# Side Chains at an Interface: A Minibinder Against a GT2 Family Glycosyltransferase

The target is a GT2 family glycosyltransferase from Actinomycetes, possibly a single domain of it.

Target sequence: MTVAVLVPVHGRHAHLRGVLARLPDQVRTPDLVVVAAMGDPEVAGVVAEVAAGPAWRAAMPTVVPEVLDVPVDARGLPLARARNTLAAHAIGRGADVLVLLDVDCLPSPALVASYADAVAGLRAERGDRPVVAAGPVHYLPPAPPGGYADADLAASSPHPARPVPSGTRAQADDLMLLWSLSLAVDASSWRAVGGFDEAYVGYGGEDTDWAMRLDRAGGELWWVRDAVAFHQHHPVESPPVRHVDAIVRNANVFHDRWGFFPMGGWLEAFAEAGLAELDEPVTPSGGPPRWRRRGSGGTGRRTP

Starting binder, 79 residues: MRKIILDFLLRVYRFVVRLFEKKGSKDPSSEEFLEKLLKLMEKMFEKGKDIDTVIREIYRFFKEHGYDKEYFYFIFFPP

Co-folded model of the target and the binder:
Amino acid sequence: MTVAVLVPVHGRHAHLRGVLARLPDQVRTPDLVVVAAMGDPEVAGVVAEVAAGPAWRAAMPTVVPEVLDVPVDARGLPLARARNTLAAHAIGRGADVLVLLDVDCLPSPALVASYADAVAGLRAERGDRPVVAAGPVHYLPPAPPGGYADADLAASSPHPARPVPSGTRAQADDLMLLWSLSLAVDASSWRAVGGFDEAYVGYGGEDTDWAMRLDRAGGELWWVRDAVAFHQHHPVESPPVRHVDAIVRNANVFHDRWGFFPMGGWLEAFAEAGLAELDEPVTPSGGPPRWRRRGSGGTGRRTP
Amino acid sequence: MRKIILDFLLRVYRFVVRLFEKKGSKDPSSEEFLEKLLKLMEKMFEKGKDIDTVIREIYRFFKEHGYDKEYFYFIFFPP
Repeated sequence: MTVAVLVPVHGRHAHLRGVLARLPDQVRTPDLVVVAAMGDPEVAGVVAEVAAGPAWRAAMPTVVPEVLDVPVDARGLPLARARNTLAAHAIGRGADVLVLLDVDCLPSPALVASYADAVAGLRAERGDRPVVAAGPVHYLPPAPPGGYADADLAASSPHPARPVPSGTRAQADDLMLLWSLSLAVDASSWRAVGGFDEAYVGYGGEDTDWAMRLDRAGGELWWVRDAVAFHQHHPVESPPVRHVDAIVRNANVFHDRWGFFPMGGWLEAFAEAGLAELDEPVTPSGGPPRWRRRGSGGTGRRTP
Repeated sequence: MRKIILDFLLRVYRFVVRLFEKKGSKDPSSEEFLEKLLKLMEKMFEKGKDIDTVIREIYRFFKEHGYDKEYFYFIFFPP
């Protein structure tokens, strides 16, 4: 069984070093490591430097990490395309299990082994149904000077929005809790669902869309207790105002496909801030409701 | 669409229950919040509100009661 770890990235080179540095520490080391650099020519050097280090050479001497270049879209980072490029490449290299791991997510020592075991067990037990495995994600506070120590990781707890099963794994009731921060999928499930919809560019919507397509395919989401990842802290806005254009655009893409809006909390917060508004047609023949940017462009008379 | 609404409401309910269980709490304000939330959910579901309206009313309810938007964002169709 061939297991690939797949990481999309733009910038955040320190976070990338942290993720890659923990792959030699896995209970089961990955067979393939592929990084998608989204308009970032420096990523290849970072990957090469970590792979040349003594820990990698000792634990993973036959694993040569690959870097794929993904062109940046003028509208934002093409995360959906990057993930699809990673998956297609890994499958072409003979990967049976795809582990998608966000650059901010440090893998626990058990992550790769737990995902591989879960996906193999689920394939044997669930027949031809598409299956996606997801482990707990612990959101970390700001790193102390010198970075995160093992004690900092051990003191963390899982995000409260998602259950952690008492047994090794449990089927999720709600596929909308699928997050691409950390997940595993076998090649047959990936083919059955298809990749992420590449119309999503920039922040938001692609995970929820993929969950809707998993559901439509008769697929299942499974919580995997021991596949723990640690989300490294980075500055965030709440609501994410810097992403308002992408969130509005992607919400409308999602509505065109599914007939309702994702990201409702952010959209309402944007409306309260005067940054976006819901444009509902007066008559049924006026077309679908749409979210629209307010104060976009940052120039002219409409900027407060 | 009715299934999507029911799934959303169950997600909110389960999130609130888990939040209060982590507190280990017999807190009367937590029980009152949950009772008001369930009444709001029942009312919207019985009136046949569309999913987008249901999401807006739940968002407003959480905000009016002082709950952190960051937790709210993760259970209402995260990015």

Every structure here, and every change in binding, comes from a computational model that scores predicted interfaces; nothing has been measured.

## The target helix around E268 and E272

Round 1 makes two changes to the starting binder: R56→H on helix 3 and I75→M on helix 4. Affinity after R56→H and I75→M is predicted to stand far below that of the running best, so neither is kept. In the running best, the binder's R56 lies against the target's E268 and forms a salt bridge with it, while I75 has no lasting contact. The variant gives no reliable predicted pose, so its new contacts can't be read. Histidine is shorter than arginine and mostly uncharged at neutral pH, so a weakened salt bridge is a plausible cause, though the two changes are not separated.

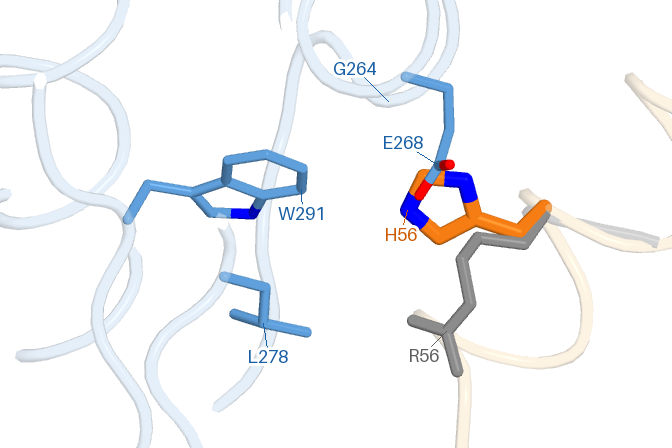
R56→H on the binder, with the variant laid onto the earlier design's pose: old side chain gray, new one orange, and target residues G264, E268, L278 and W291 blue. Dashes in these pictures mark polar contacts in a single prediction; the text goes by what most predictions agree on, which may be fewer bonds.

Round 2 tries Y59→L on helix 3 with F72→V and F74→Y on helix 4. For the binder in complex with the target, this triple variant is predicted to be an affinity-reducing change, and the running best stays the starting design. There, the binder's Y59 rests on the target's G265, E268 and E272 and hydrogen-bonds to E272; F72 covers G265, and F74 sits against H159. Again the model offers no trustworthy pose for the variant. Two of the three changes replace an aromatic ring with a smaller aliphatic group, which probably covers less of the target, but the round can't say which change matters most.

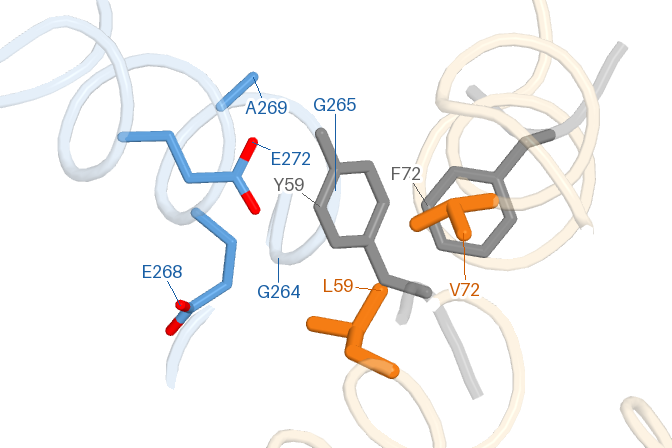
Y59→L and F72→V on the binder, near target residues G264, G265, E268, A269 and E272.

## The F260 patch

Round 3 changes two residues that both touch the target's F260: I4→L on helix 1 and I51→W on helix 3. If the binder undergoes I4→L and I51→W, its complex with the target is expected to form more readily, and both changes carry forward. L4 keeps the contact with F260. W51 keeps it too, and its side chain adds a hydrogen bond to the backbone of F261. Elsewhere, the binder's Y73 gains a contact with A269, while D52 loses its contacts with F260 and F261. A large aromatic side chain that can also hydrogen-bond seems well suited to this spot, though the gain belongs to the pair.

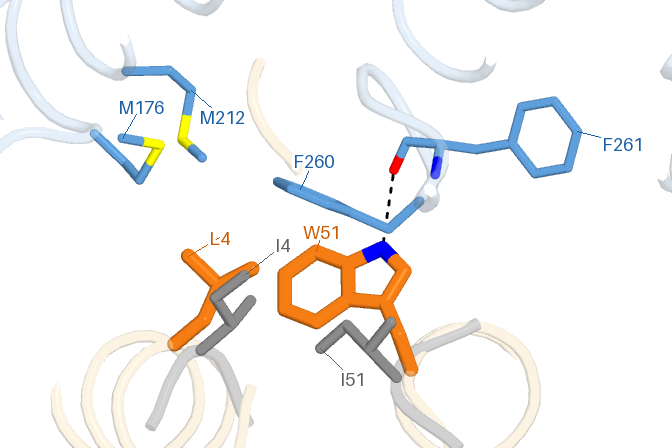
I4→L and I51→W on the binder, near target residues M176, M212, F260 and F261.

## The proline loop and the binder's tail

Round 4 combines K22→L on helix 1, Y71→F on helix 4 and P79→R at the C-terminal end. Affinity after these three changes stands below that of the running best, by the model's prediction, and none is kept. K22 had only a marginal contact with the target's S157 and P158; L22 has none that lasts. F71 trades a slight touch on H159 for one on G265. P79 had been sitting on W179. R79 instead contacts L181, forms a salt bridge with E206 and hydrogen-bonds through its own backbone to Y203 and H234, but it also lies near the target's R83, which carries the same charge. The whole pose shifts, and the binder's F15 and R18 lose contacts with the proline loop. Repulsion from R83 may contribute, but the changes are not separated.

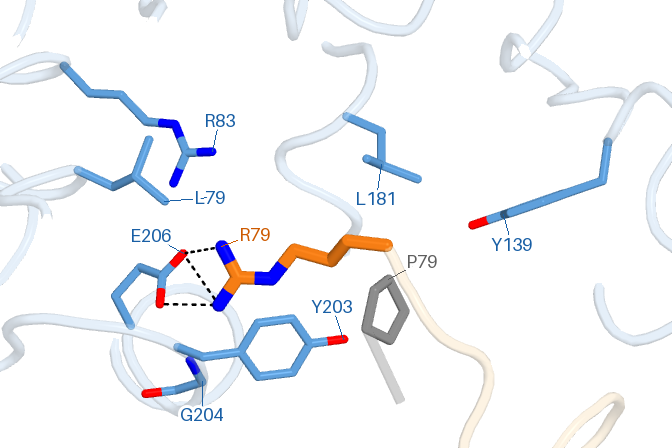
P79→R on the binder, with the old binder laid onto the new pose, near target residues L79, R83, Y139, L181, Y203, G204 and E206.

Round 5 makes one change, K22→Q, at the same helix 1 position. For the binder in complex with the target, K22→Q is predicted to be an affinity-enhancing change, and it joins the running best. Where lysine only grazed S157 and P158, Q22 hydrogen-bonds through its side chain to the backbone of P158 and sits against P160. The binder's R18 also gains a contact with the target's R162. An uncharged side chain that can still hydrogen-bond appears to suit this stretch of exposed backbone.

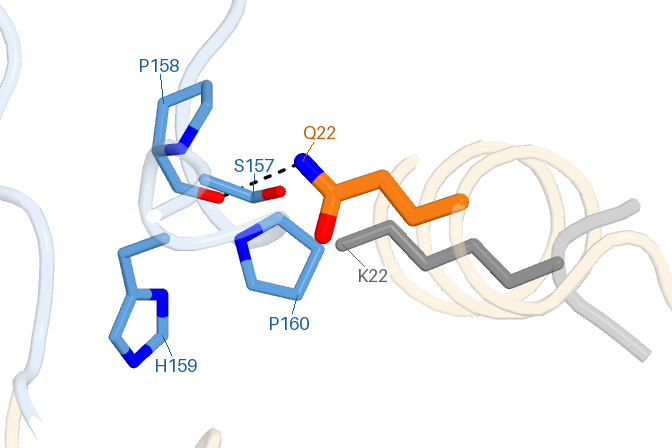
K22→Q on the binder, near target residues S157, P158, H159 and P160.

Round 6 changes P78→G in the C-terminal loop. If the binder undergoes P78→G, its complex with the target is expected to form about as readily, so the running best is unchanged. P78 makes only slight contact with the target's M176 and T208, and G78 makes only slight contact with W179. With so little touching in either case, a neutral prediction is unsurprising.

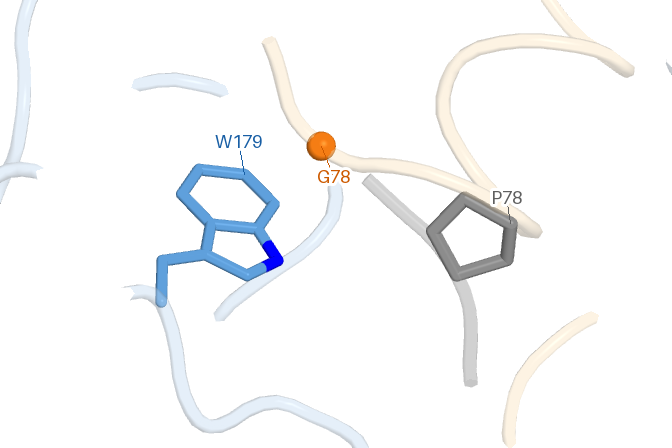
P78→G on the binder, with the old binder laid onto the new pose, near target residue W179.

## The aspartate pair and the face of helix 1

Round 7 changes R11→F and R14→L on helix 1 and Y59→E on helix 3. Affinity after these changes is predicted to stand far below that of the running best, and all three are dropped. In the running best, R11 forms a salt bridge with the target's D174 and also touches M176 and L177, R14 forms one with D173, and Y59 contacts E268 and A269 and hydrogen-bonds to E272. No dependable pose emerges for the variant. The charges suggest a reason: two positive side chains facing aspartates disappear, and a negative one arrives beside two glutamates. How the loss divides among the three is unknown.

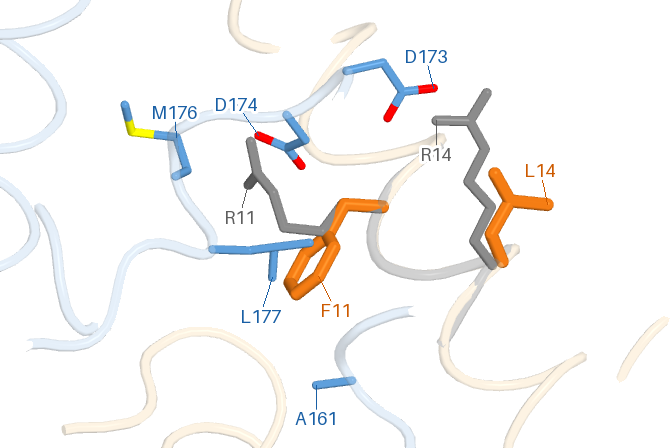
R11→F and R14→L on the binder, with the variant laid onto the earlier design's pose, near target residues A161, D173, D174, M176 and L177.

Round 8 makes a single change, F15→D, in the middle of helix 1. For the binder in complex with the target, F15→D is predicted to be an affinity-reducing change, and F15 stays. The phenylalanine lies against the target's P160 and A161; the aspartate has no lasting contact. The pose moves as well: L4 leaves F260 for M212, and R18 loses its contact with P160 and its hydrogen bond to the backbone of A161, while D7 gains D174 and W51 gains M176. A small charged side chain is probably a poor replacement for a broad hydrophobic one against this nonpolar surface.

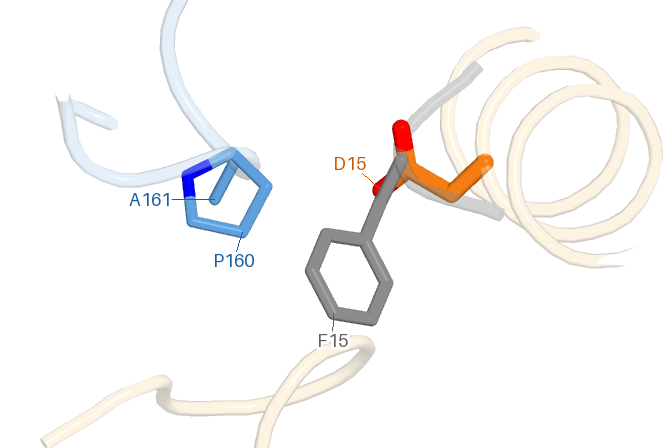
F15→D on the binder, near target residues P160 and A161.

## Helix 4, the tail and position 59

Round 9 pairs Y59→F on helix 3 with Y73→T on helix 4. If the binder undergoes both, its complex with the target is predicted to form about as readily, and the running best stands. F59 keeps the contacts with E268 and A269 and adds one with E272, but gives up the tyrosine's hydrogen bond to E272. Y73 had no lasting contact, and T73 only brushes H159. The binder's P78 gains L181. The ring may matter more than the hydroxyl at position 59, although two opposing effects could also cancel.

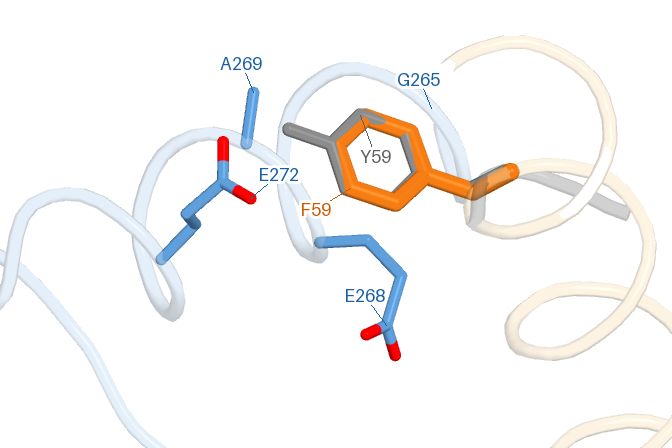
Y59→F on the binder, near target residues G265, E268, A269 and E272.

Round 10 combines D7→L on helix 1, Y59→F on helix 3 and F77→D in the C-terminal loop. Affinity after these three changes stands above that of the running best in the model's prediction, and all three carry forward. L7 makes only slight contact with D173 and D174, where D7 had grazed D174. F59 covers G265, E268 and A269. The most visible difference is at position 77: F77 barely reached M176, whereas the side chain of D77 hydrogen-bonds to the backbone of M263, G264 and W266. Nearby, Y73 gains S238, and P79 gains W179 and L181. The new hydrogen bonds are a likely contributor, but the gain belongs to the set.

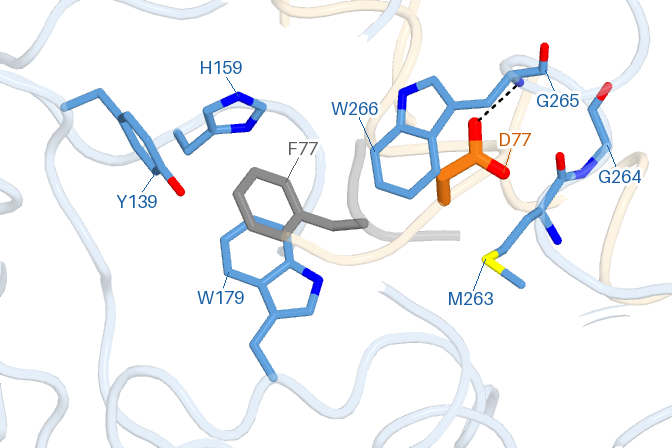
F77→D on the binder, near target residues Y139, H159, W179, M263, G264, G265 and W266.

Round 11 changes two helix 4 residues, Y71→W and F74→I. For the binder in complex with the target, this double variant is predicted to be an affinity-reducing change, and neither is kept. Y71 sits on H159, while W71 moves to G265. F74 lies among the target's Y139, H159 and W179; I74 has no lasting contact. D77 also loses its hydrogen bond to W266, P79 its contact with W179, and R18 its contact with R162. Losing an aromatic ring from an aromatic neighborhood is a reasonable explanation, though W71 may share the blame.

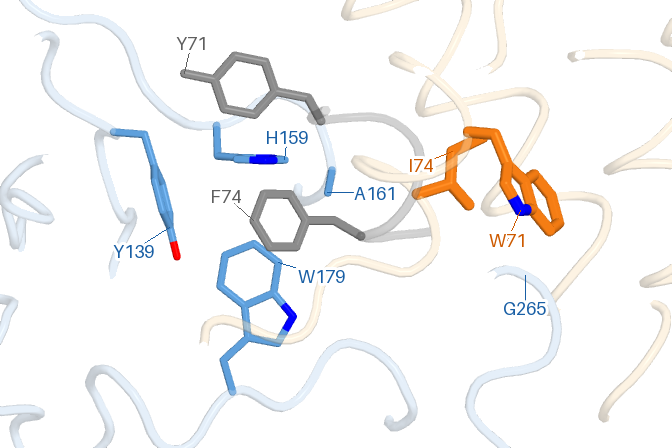
Y71→W and F74→I on the binder, near target residues Y139, H159, A161, W179 and G265.

Round 12 tries L19→Y on helix 1, F76→I on helix 4 and P79→R at the C-terminal end. If the binder undergoes all three, its complex with the target is expected to form about as readily, so the running best remains. Y19 loses the contact that L19 made with P160, and I76 keeps G265 but not G264. R79 contacts W179 and W266 and forms a salt bridge with D207. The pose shifts: L4 exchanges F260 for M176 and M212, L7 gains D173, R11 loses M176, and R14 loses its salt bridge with D173. The new salt bridge may offset the one that is lost.

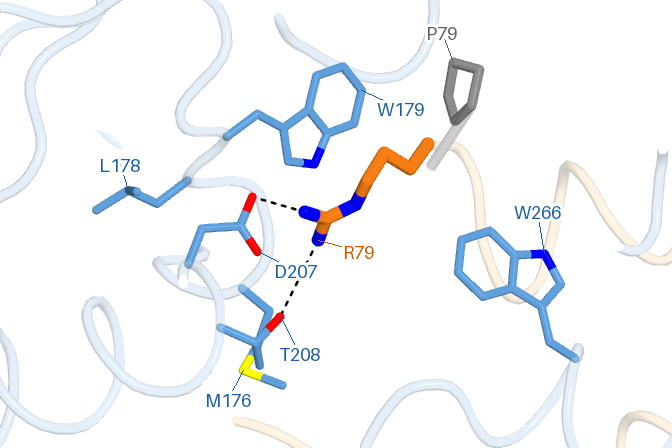
P79→R on the binder, with the old binder laid onto the new pose, near target residues M176, L178, W179, D207, T208 and W266.

## Helix 1 from F260 to the proline loop

Round 13 makes one change, L4→R, near the start of helix 1. Affinity after L4→R is predicted to stand below that of the running best, and L4 stays. The leucine rests on F260. The arginine leaves it, touching M212 and forming a salt bridge with the target's D215. L7, W51 and D52 pick up contacts, while R11 loses M176 and R18 loses both R162 and its hydrogen bond to the backbone of A161. The new salt bridge apparently does not make up for the lost hydrophobic contact and the changes around it.

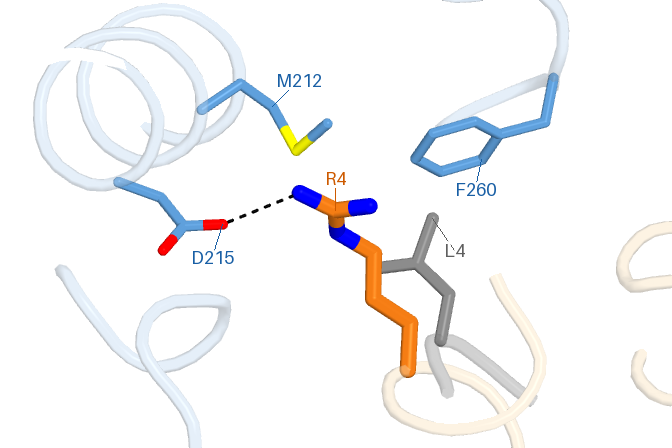
L4→R on the binder, near target residues M212, D215 and F260.

Round 14 changes M1→L at the N-terminus and R18→L on helix 1. For the binder in complex with the target, this pair is predicted to be an affinity-reducing change, and neither is adopted. L1 keeps the contact with F260. R18 hydrogen-bonds to the backbone of P160 and A161 and also touches P160, R162 and P163; L18 only grazes P160. Q22 loses its hydrogen bond to P158 and its contact with P160. Leucine's side chain cannot hydrogen-bond, so R18→L is the likelier source of the loss, though no round tests it alone.

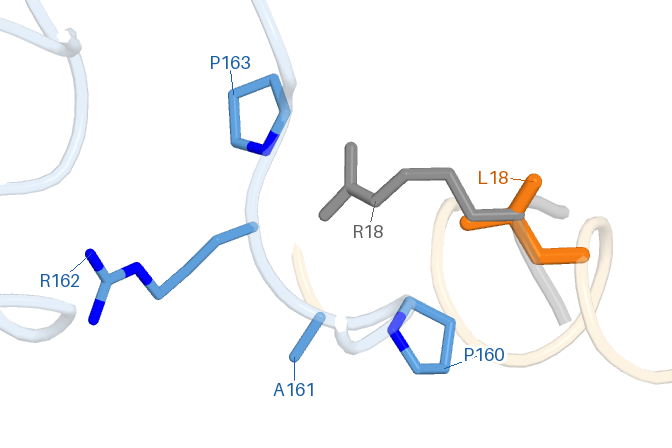
R18→L on the binder, near target residues P160, A161, R162 and P163.

The best design overall is the one reached in round 10. It differs from the start by I4→L, D7→L, K22→Q, I51→W, Y59→F and F77→D, and its affinity is predicted to be far above that of the starting binder.

Final binder: MRKLILLFLLRVYRFVVRLFEQKGSKDPSSEEFLEKLLKLMEKMFEKGKDWDTVIREIFRFFKEHGYDKEYFYFIFDPP

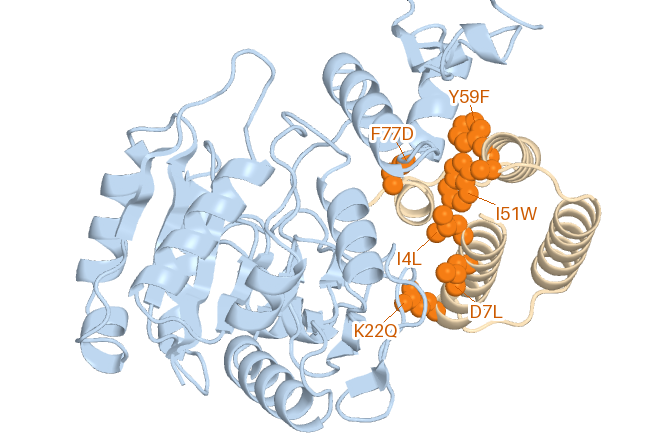
The whole final complex, with the target pale blue, the binder pale orange, and the side chains that differ from the start shown as orange spheres.

## What this target wants from a binder

The predictions favor hydrophobic side chains against the target's F260: leucine at position 4, where arginine alone is unfavorable, and tryptophan at 51, though that change was only tried alongside I4→L.

Along the proline loop, they favor phenylalanine at 15, where aspartate alone is unfavorable, and glutamine at 22, which improves on lysine by itself. Arginine at 18 looks valuable for its hydrogen bonds to the loop's backbone, but its replacement came with a second change.

Charge should complement the target. Arginines at 11 and 14 face D173 and D174, and arginine at 56 faces E268. Their replacements all fared badly, but always in combination. Position 59 accepts tyrosine or phenylalanine, while leucine and glutamate appear only in losing sets. A negative side chain near these acidic residues is best avoided.

On helix 4, phenylalanine at 74 suits the surrounding aromatic residues; both sets that replaced it lost. Aspartate at 77 matches the exposed backbone from M263 to W266, though it arrived with two other changes. The tail's end is more forgiving: glycine at 78 is neutral, and arginine at 79 has mixed results that seem to depend on which charges it meets.